Client: What stands out at this binding site?

Consultant: A tryptophan, whose broad ring lies on a helix of the target, an ArsR-type helix-turn-helix protein from Bacillota. Our structures are models, so every effect on binding is a prediction, not a measurement.

Client: The target sequence is MLEGVKIEALSRLFKVFGEPTRIKILWALNVHELCVLDICEVLDMTKSAVSHQLSTLKEAKLVKSRREGKEVYYSLDDEHVKEIFETGIVHVSHRCREGEKE

The starting nanobody, numbered sequentially along its chain, is QVQLQESGGGLVQAGGSLRLSCAASGSDVYILLADWDRQAPGKQRELVATISRRGITGYADSVKGRFTISRDNAKNTVYLQMNSLKPEDTAVYYCNAHILDRGSGINEYWGQGTQVTVSS

This is the structural model for those sequences.
Amino acid sequence: MLEGVKIEALSRLFKVFGEPTRIKILWALNVHELCVLDICEVLDMTKSAVSHQLSTLKEAKLVKSRREGKEVYYSLDDEHVKEIFETGIVHVSHRCREGEKE
Amino acid sequence: QVQLQESGGGLVQAGGSLRLSCAASGSDVYILLADWDRQAPGKQRELVATISRRGITGYADSVKGRFTISRDNAKNTVYLQMNSLKPEDTAVYYCNAHILDRGSGINEYWGQGTQVTVSS
């Protein structure tokens, strides 16, 4: 049984995951780290939209950043975040095919 | 641009094995998620197996223990090892993938299909 503090933390984690734009950003970061401009190019998004989403993701500990010179690079925060994301994608793939029939 | 090419299909006797391959073309492309689907004549297409970039897998109940999905990221290729084949496995097998490409972002691609025929 999870304690109340852990229940709230887990709820907030999934609420942050639960936004499609943030899912796309997390998926792009699944390969390797990217800077803001790389994410803009890959996802066809504005710099301000990407920066806003990355700030939200970083506050939620879903991504981390490092500075190299003038560039800031983002990546998935840790092994658990990667595992959660990928388990979810695999699960959804089965349910979408089985439930929706295309 | 980015294309998926399946290979490895063919005719095999029941109890035999086949290995399907699905290769993504292009440089600077990354398979984020790959599926194998199959469709037999007169039947609906069904998902057979899924693999994530980190290697997390899922399987249809009908193939668990007999089929293994795997990937080689260096070759941008996904495999389906099919063991203990049954006549019921006869179908066209399709590769499907979500691919990150520098020029076009994240998109879904389908291969043209490869025929697997299992005789009794």

How do they meet?

Consultant: The binder's CDR1 and CDR3 loops cover that tryptophan, W27, and the target's V31. CDR2 lies against the target's E86 and V90, while binder residues D35 and D37 form salt bridges with its R97. Each round modifies the current lead, the best design so far. Replacements always name binder residues.

Client: Which better describes the T50->W, S52->H, S104->F variant: a stronger binder than the start, or a weaker one?

Consultant: A far weaker one, as predicted, with no reliable pose. In CDR2, T50 rests on the target's V90 and S52 hydrogen-bonds to E86; CDR3's S104 only grazes V42. Larger rings may crowd these places.

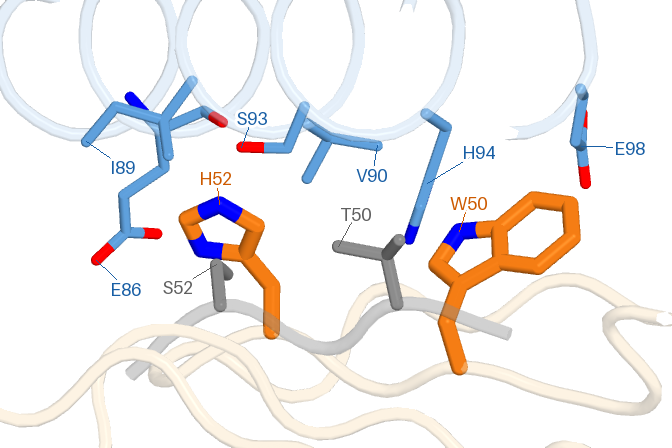
S52->H and T50->W near target E86, V90 and H94, with old side chains gray, new ones orange and target residues blue. In every panel, a dashed line is a polar contact in that particular model; the discussion ignores those that don't recur across predictions.

Client: Do L32->F and G58->K do anything to binding at all?

Consultant: Yes, they greatly weaken predicted binding, leaving the placement uncertain. CDR1's L32 sits against the target's W27, and CDR2's G58 skims V90 and H94. A rigid ring or a long charged chain might fit poorly.

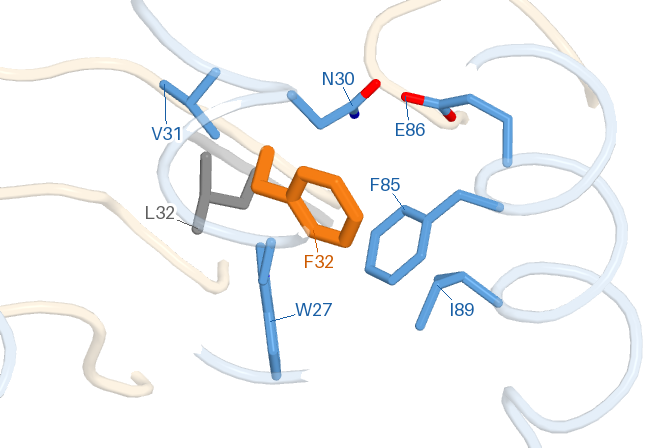
L32->F beside target W27, V31 and I89.

Client: Do L32->F, I56->K and I106->S favour binding or disfavour it?

Consultant: They strongly disfavour it in the model, which finds no convincing arrangement. CDR2's I56 covers the target's E86, T87 and V90; CDR3's I106 covers W27 and A28. Polar replacements probably sacrifice hydrophobic contact, though L32->F is again a suspect.

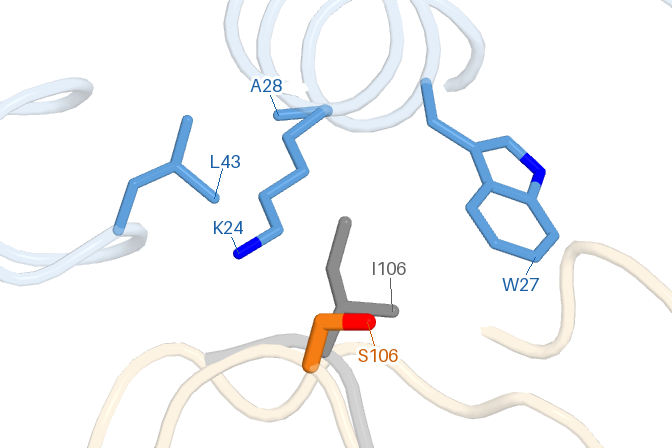
I106->S overlaid on the earlier pose, near target W27 and A28.

Client: Does R54->H disrupt the binder's association with the target?

Consultant: No, predicted association is promoted, and this becomes the current lead. CDR2's position 54 gives up a salt bridge with the target's E79 but keeps its hold on K82 and E86. Histidine adds hydrogen bonds to N30, including its backbone, and to E86, which plausibly outweigh the loss.

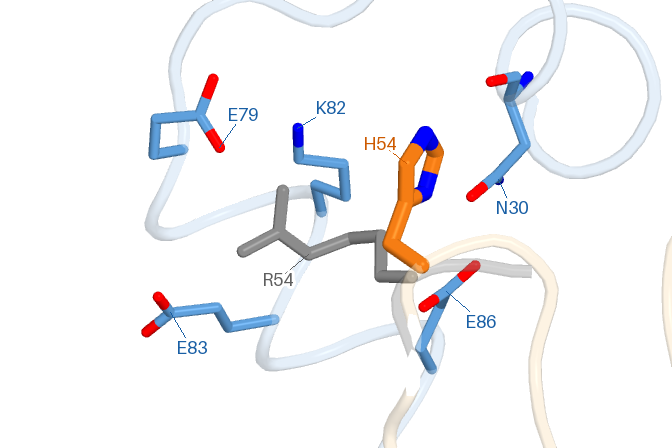
R54->H among target N30, E79, K82 and E86.

Client: Is the H54->L, G55->H variant stronger or weaker than the current lead?

Consultant: Weaker, by prediction. Leucine lies against the target's K82, E83 and E86, but its side chain cannot hydrogen-bond, and contact with N30 disappears. The neighbouring G55 only brushes E86, and histidine there finds no lasting partner.

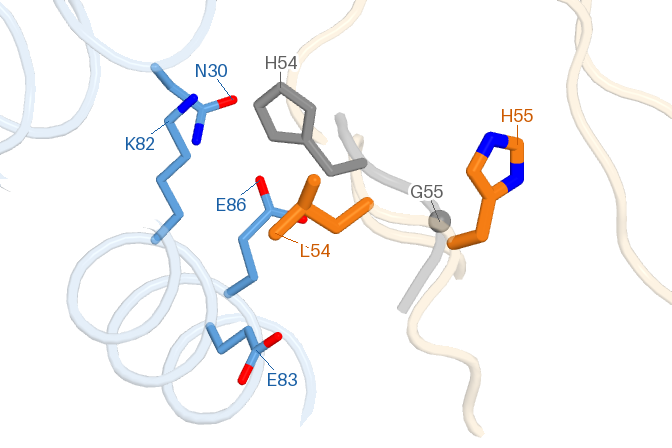
H54->L and G55->H near target N30, K82 and E86.

Client: Do G58->N and Y59->H affect binding at all?

Consultant: Not really, they're predicted to be neutral, so the lead stays. N58 gains a hydrogen bond to the target's H94, while position 59 loses its faint touch there. The binder's H54 also loses some hydrogen bonding, perhaps cancelling the gain.

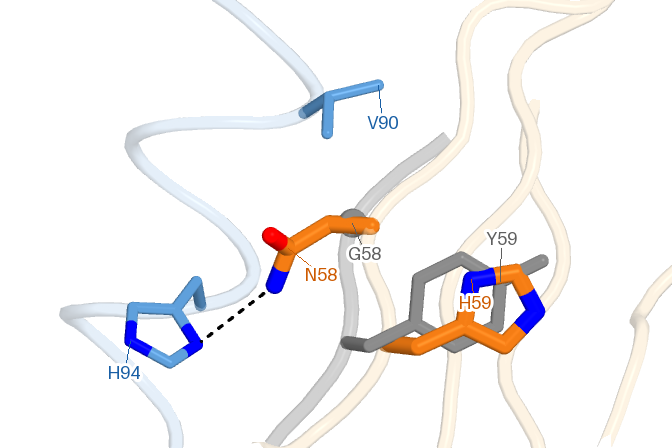
G58->N and Y59->H beside target V90 and H94.

Client: Do Y30->W, D35->N and H54->L favour binding?

Consultant: They disfavour it in the model. CDR1's W30 meets the target's V31 and H32 just as tyrosine does. Uncharged N35 forfeits a salt bridge with R97, and L54 again loses N30. Either loss could be responsible.

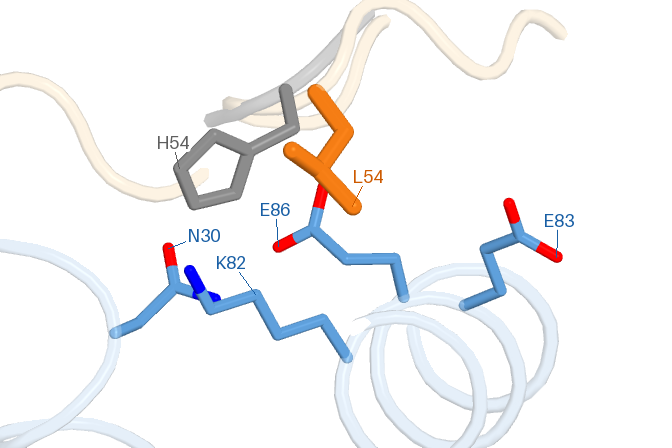
H54->L with target N30, K82 and E86.

Client: Do S52->K and H54->L disrupt association?

Consultant: Yes, severely, with no dependable complex predicted. Lysine might seem suited to the target's acidic E86, but serine already sits close enough to hydrogen-bond, so there may be little room. The earlier L54 variants keep a pose, which casts suspicion on K52.

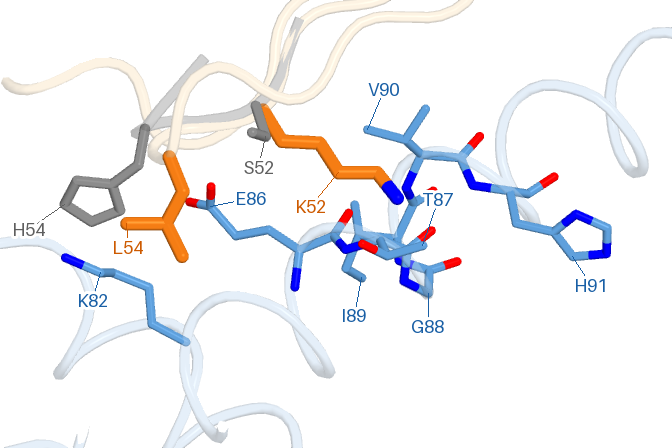
H54->L and S52->K overlaid on the earlier pose, near target K82, E86 and V90.

Client: Do L32->Q and H98->W make a stronger binder or a weaker one?

Consultant: A weaker one, computationally. Both positions still touch the target's W27, and Q32 adds a hydrogen bond to its backbone. However, the binder's L33 loses W27 and its H54 loosens against N30, suggesting that the loops settle less snugly.

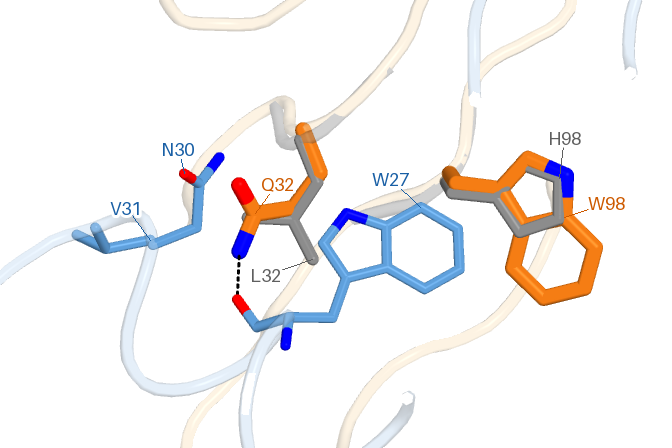
L32->Q and H98->W around target W27, N30 and V31.

Client: Do S52->R and I56->Q do anything to binding?

Consultant: Yes, they sharply weaken it in the model, and no trustworthy pose emerges. Arginine puts bulk where serine meets the target's E86, while glutamine offers V90 a more polar neighbour than isoleucine. Either could unsettle CDR2.

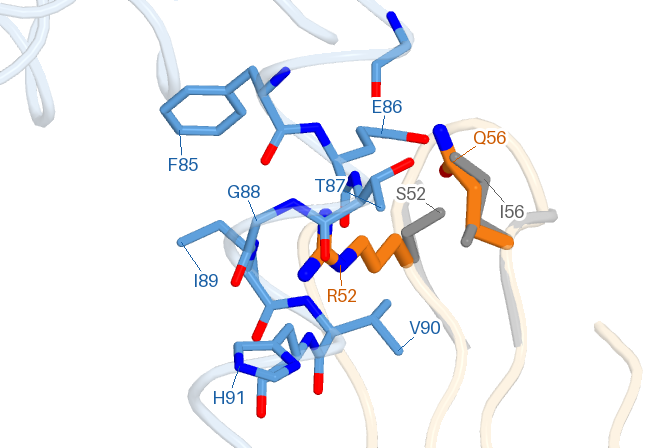
S52->R and I56->Q overlaid on the earlier pose, near target E86, T87 and V90.

Client: Do L33->D and I56->L favour or disfavour binding?

Consultant: They heavily disfavour predicted binding, with the docking unresolved. CDR1's L33 contacts the target's W27 and I89, a greasy setting where a carboxylate should be costly. Leucine at 56 looks milder, though its different branching could matter.

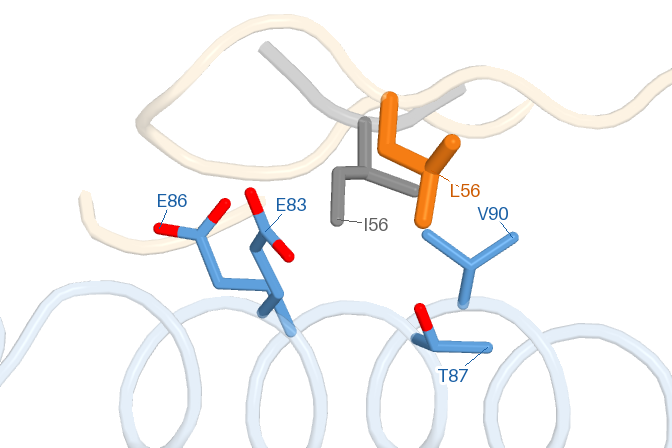
I56->L beside target E86, T87 and V90.

Client: Do S52->R and R102->K disrupt association?

Consultant: Yes, predicted association suffers badly, and the binder has no settled position. CDR3's R102 forms a salt bridge with the target's D38 and touches E41. Lysine preserves that charge, so enlarging position 52 seems the likelier cause.

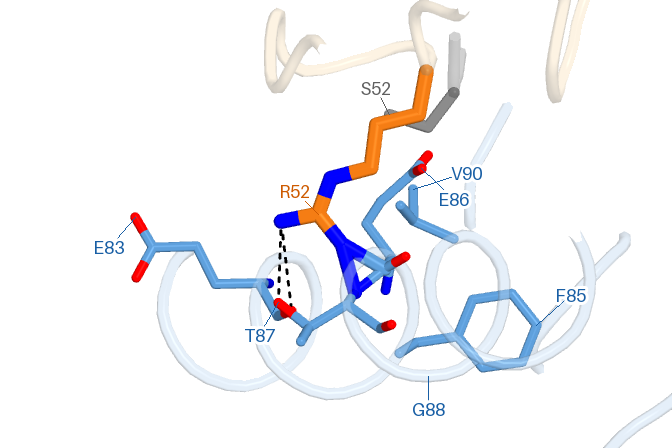
S52->R near target E86, T87 and V90.

Client: Is the S52->A variant stronger or weaker?

Consultant: Neither; it's expected to bind equivalently, and the lead is unchanged. Alanine still nestles against the target's E86 without serine's hydrogen bond. Given the larger replacements here, I infer that small size matters more than the hydroxyl.

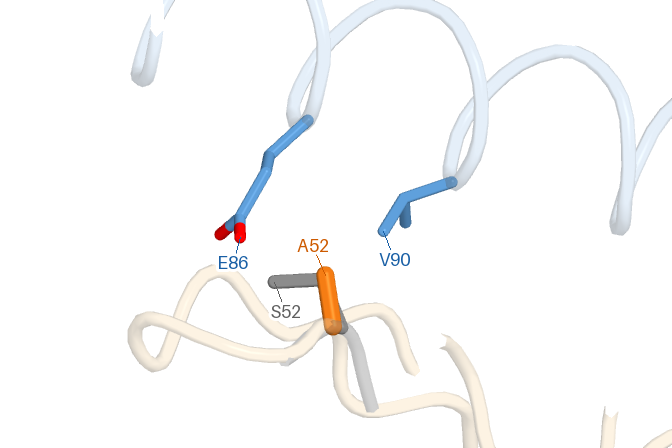
S52->A beside target E86 and V90.

Client: Do T57->N, Y59->F and L100->F change binding at all?

Consultant: Not really, the prediction is neutral and they aren't kept. Positions 57 and 59 remain peripheral. CDR3's F100 adds the target's L34 to leucine's contacts with A28, V31 and V42. Elsewhere, the binder's T50 and R53 gain hydrogen bonds while H54 loses its bond to the backbone of N30, perhaps an even trade.

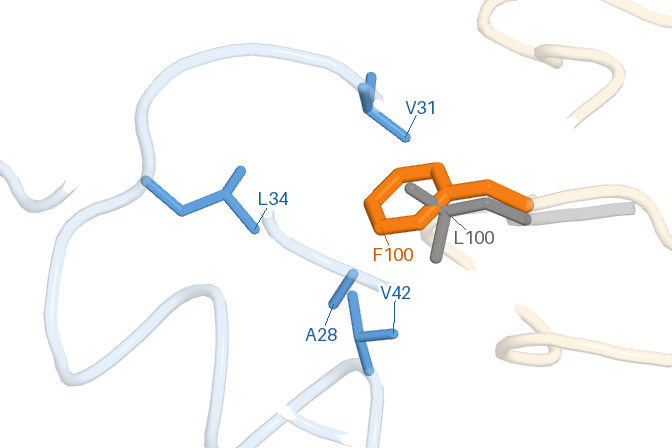
L100->F among target A28, V31, L34 and V42.

Client: Do R53->Y and R102->L favour binding or disfavour it?

Consultant: They favour it in the model, and both enter the current lead. CDR2's Y53 retains the backbone hydrogen bond to the target's E86 and lays its ring on V31, while the binder's Y30 gains a hydrogen bond to H32. L102 surrenders the D38 salt bridge and only skims L34, E41 and V42, and the binder's H54 sheds some hydrogen bonding. Better coverage of V31 may compensate, but neither replacement is isolated.

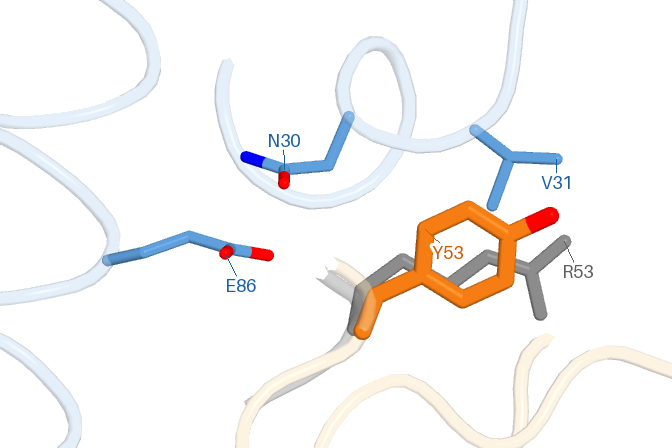
R53->Y near target N30, V31 and E86.

Client: Do L33->I, G58->L and N96->D disrupt association?

Consultant: Yes, predicted association is weakened. D96 turns a hydrogen bond with the target's R97 into a salt bridge, and L58 leans on V90 and H94. But I33 trades W27 for V90, and the binder's I106 loses A28. Those losses may outweigh the gains.

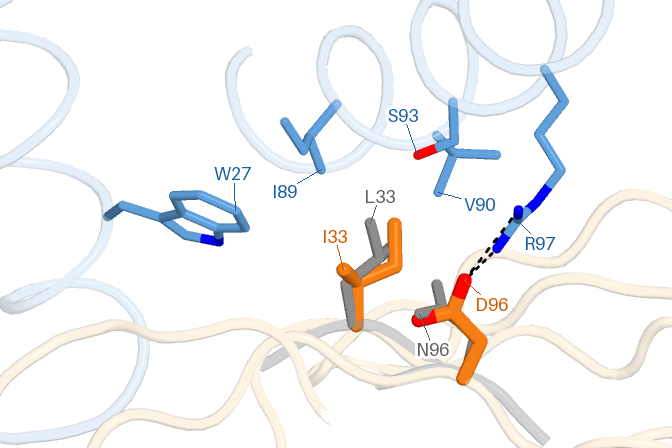
L33->I and N96->D with target W27, I89, V90 and R97.

Client: Which describes Y30->I, Y53->D and L100->M: stronger or weaker?

Consultant: Much weaker, says the model, with no credible pose. Both tyrosines on the target's V31 go, along with the hydroxyl that can bond to H32. Aspartate near E86 may also be repelled. Methionine in place of leucine against V42 looks gentler.

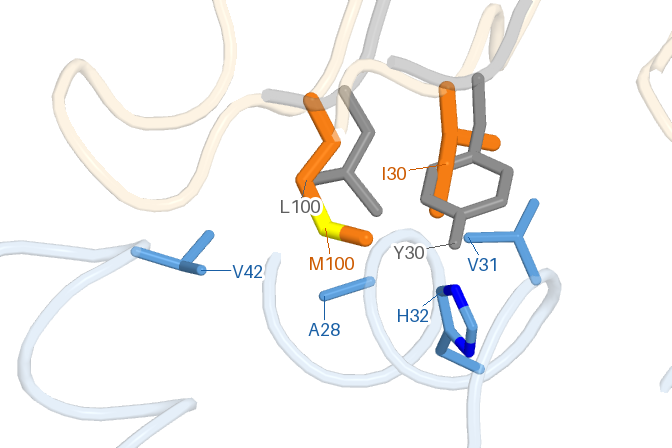
L100->M and Y30->I near target V31, H32 and V42.

Client: Do L33->F and G58->R do anything to binding?

Consultant: Yes, they weaken predicted binding greatly. R58 reaches the target's V90 and H94, while F33 touches I89, V90 and S93 but abandons W27. The binder's I106 again loses A28. This echoes the I33 variant, though both also enlarge position 58, and the contacts don't explain the steeper drop.

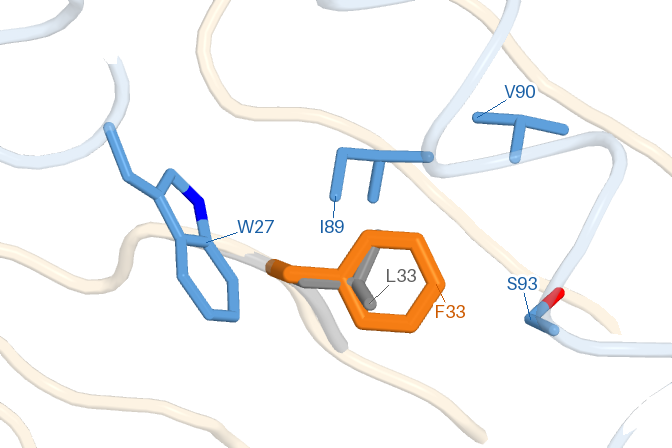
L33->F among target W27, I89, V90 and S93.

Client: Do L32->M, S52->A and I56->T favour binding or disfavour it?

Consultant: They favour predicted binding, and the lead takes them all. Flexible M32 spans the target's W27 and V31. A52 drops its hydrogen bond to E86, but T56 bonds there through side chain and backbone while still touching V90. The binder's T50 and G58 gain hydrogen bonds to H94, though T50 leaves V90 and I106 leaves W27. A52 alone is neutral in an earlier lead, so M32 or T56 probably contributes.

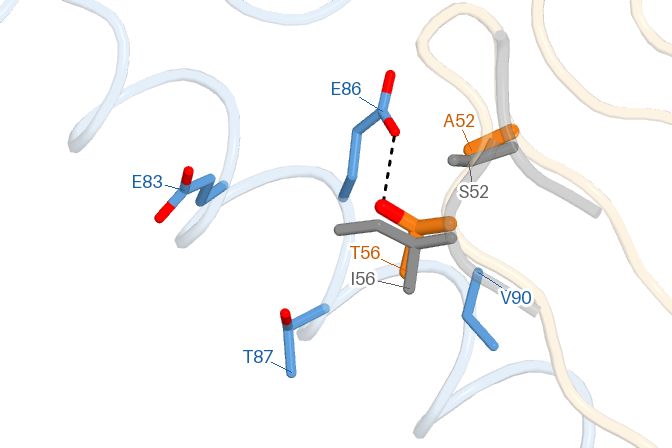
I56->T and S52->A beside target E86, T87 and V90.

Client: Which design is best overall?

Consultant: That one, combining L32->M, S52->A, R53->Y, R54->H, I56->T and R102->L. It has a confidently modelled interface and is predicted to bind far better than the start.

Its sequence is QVQLQESGGGLVQAGGSLRLSCAASGSDVYIMLADWDRQAPGKQRELVATIAYHGTTGYADSVKGRFTISRDNAKNTVYLQMNSLKPEDTAVYYCNAHILDLGSGINEYWGQGTQVTVSS

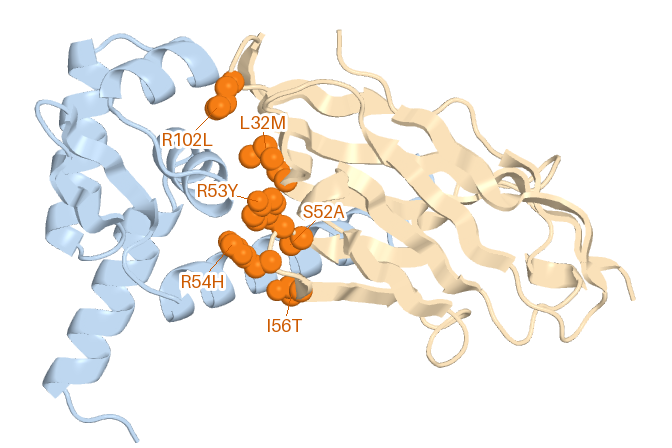
The final complex, target pale blue and binder pale orange, with side chains changed from the start as orange spheres.

Client: So what does this target want from a binder?

Consultant: The predictions favour hydrophobic cover for the target's W27, V31 and I89: methionine at binder position 32, leucine at 33, and tyrosines at 30 and 53, with H98 also on W27. The binder's L100 and I106 cover V42.

Around the target's E86, they favour compact residues and hydrogen bonds: alanine or serine at 52, threonine at 56, and histidine at 54, which also reaches N30 and is the only gain shown by a lone replacement. The binder's T50 and G58 meet H94, and its D35 and D37 supply negative charge for R97.

They argue against bulk at 52, phenylalanine at 32, leucine at 54, and replacements at 33 that give up W27 or introduce charge, although these warnings all come from combined replacements. Salt bridges to the target's E79 and D38 appear dispensable, so a close fit over W27 and around E86 looks the better priority.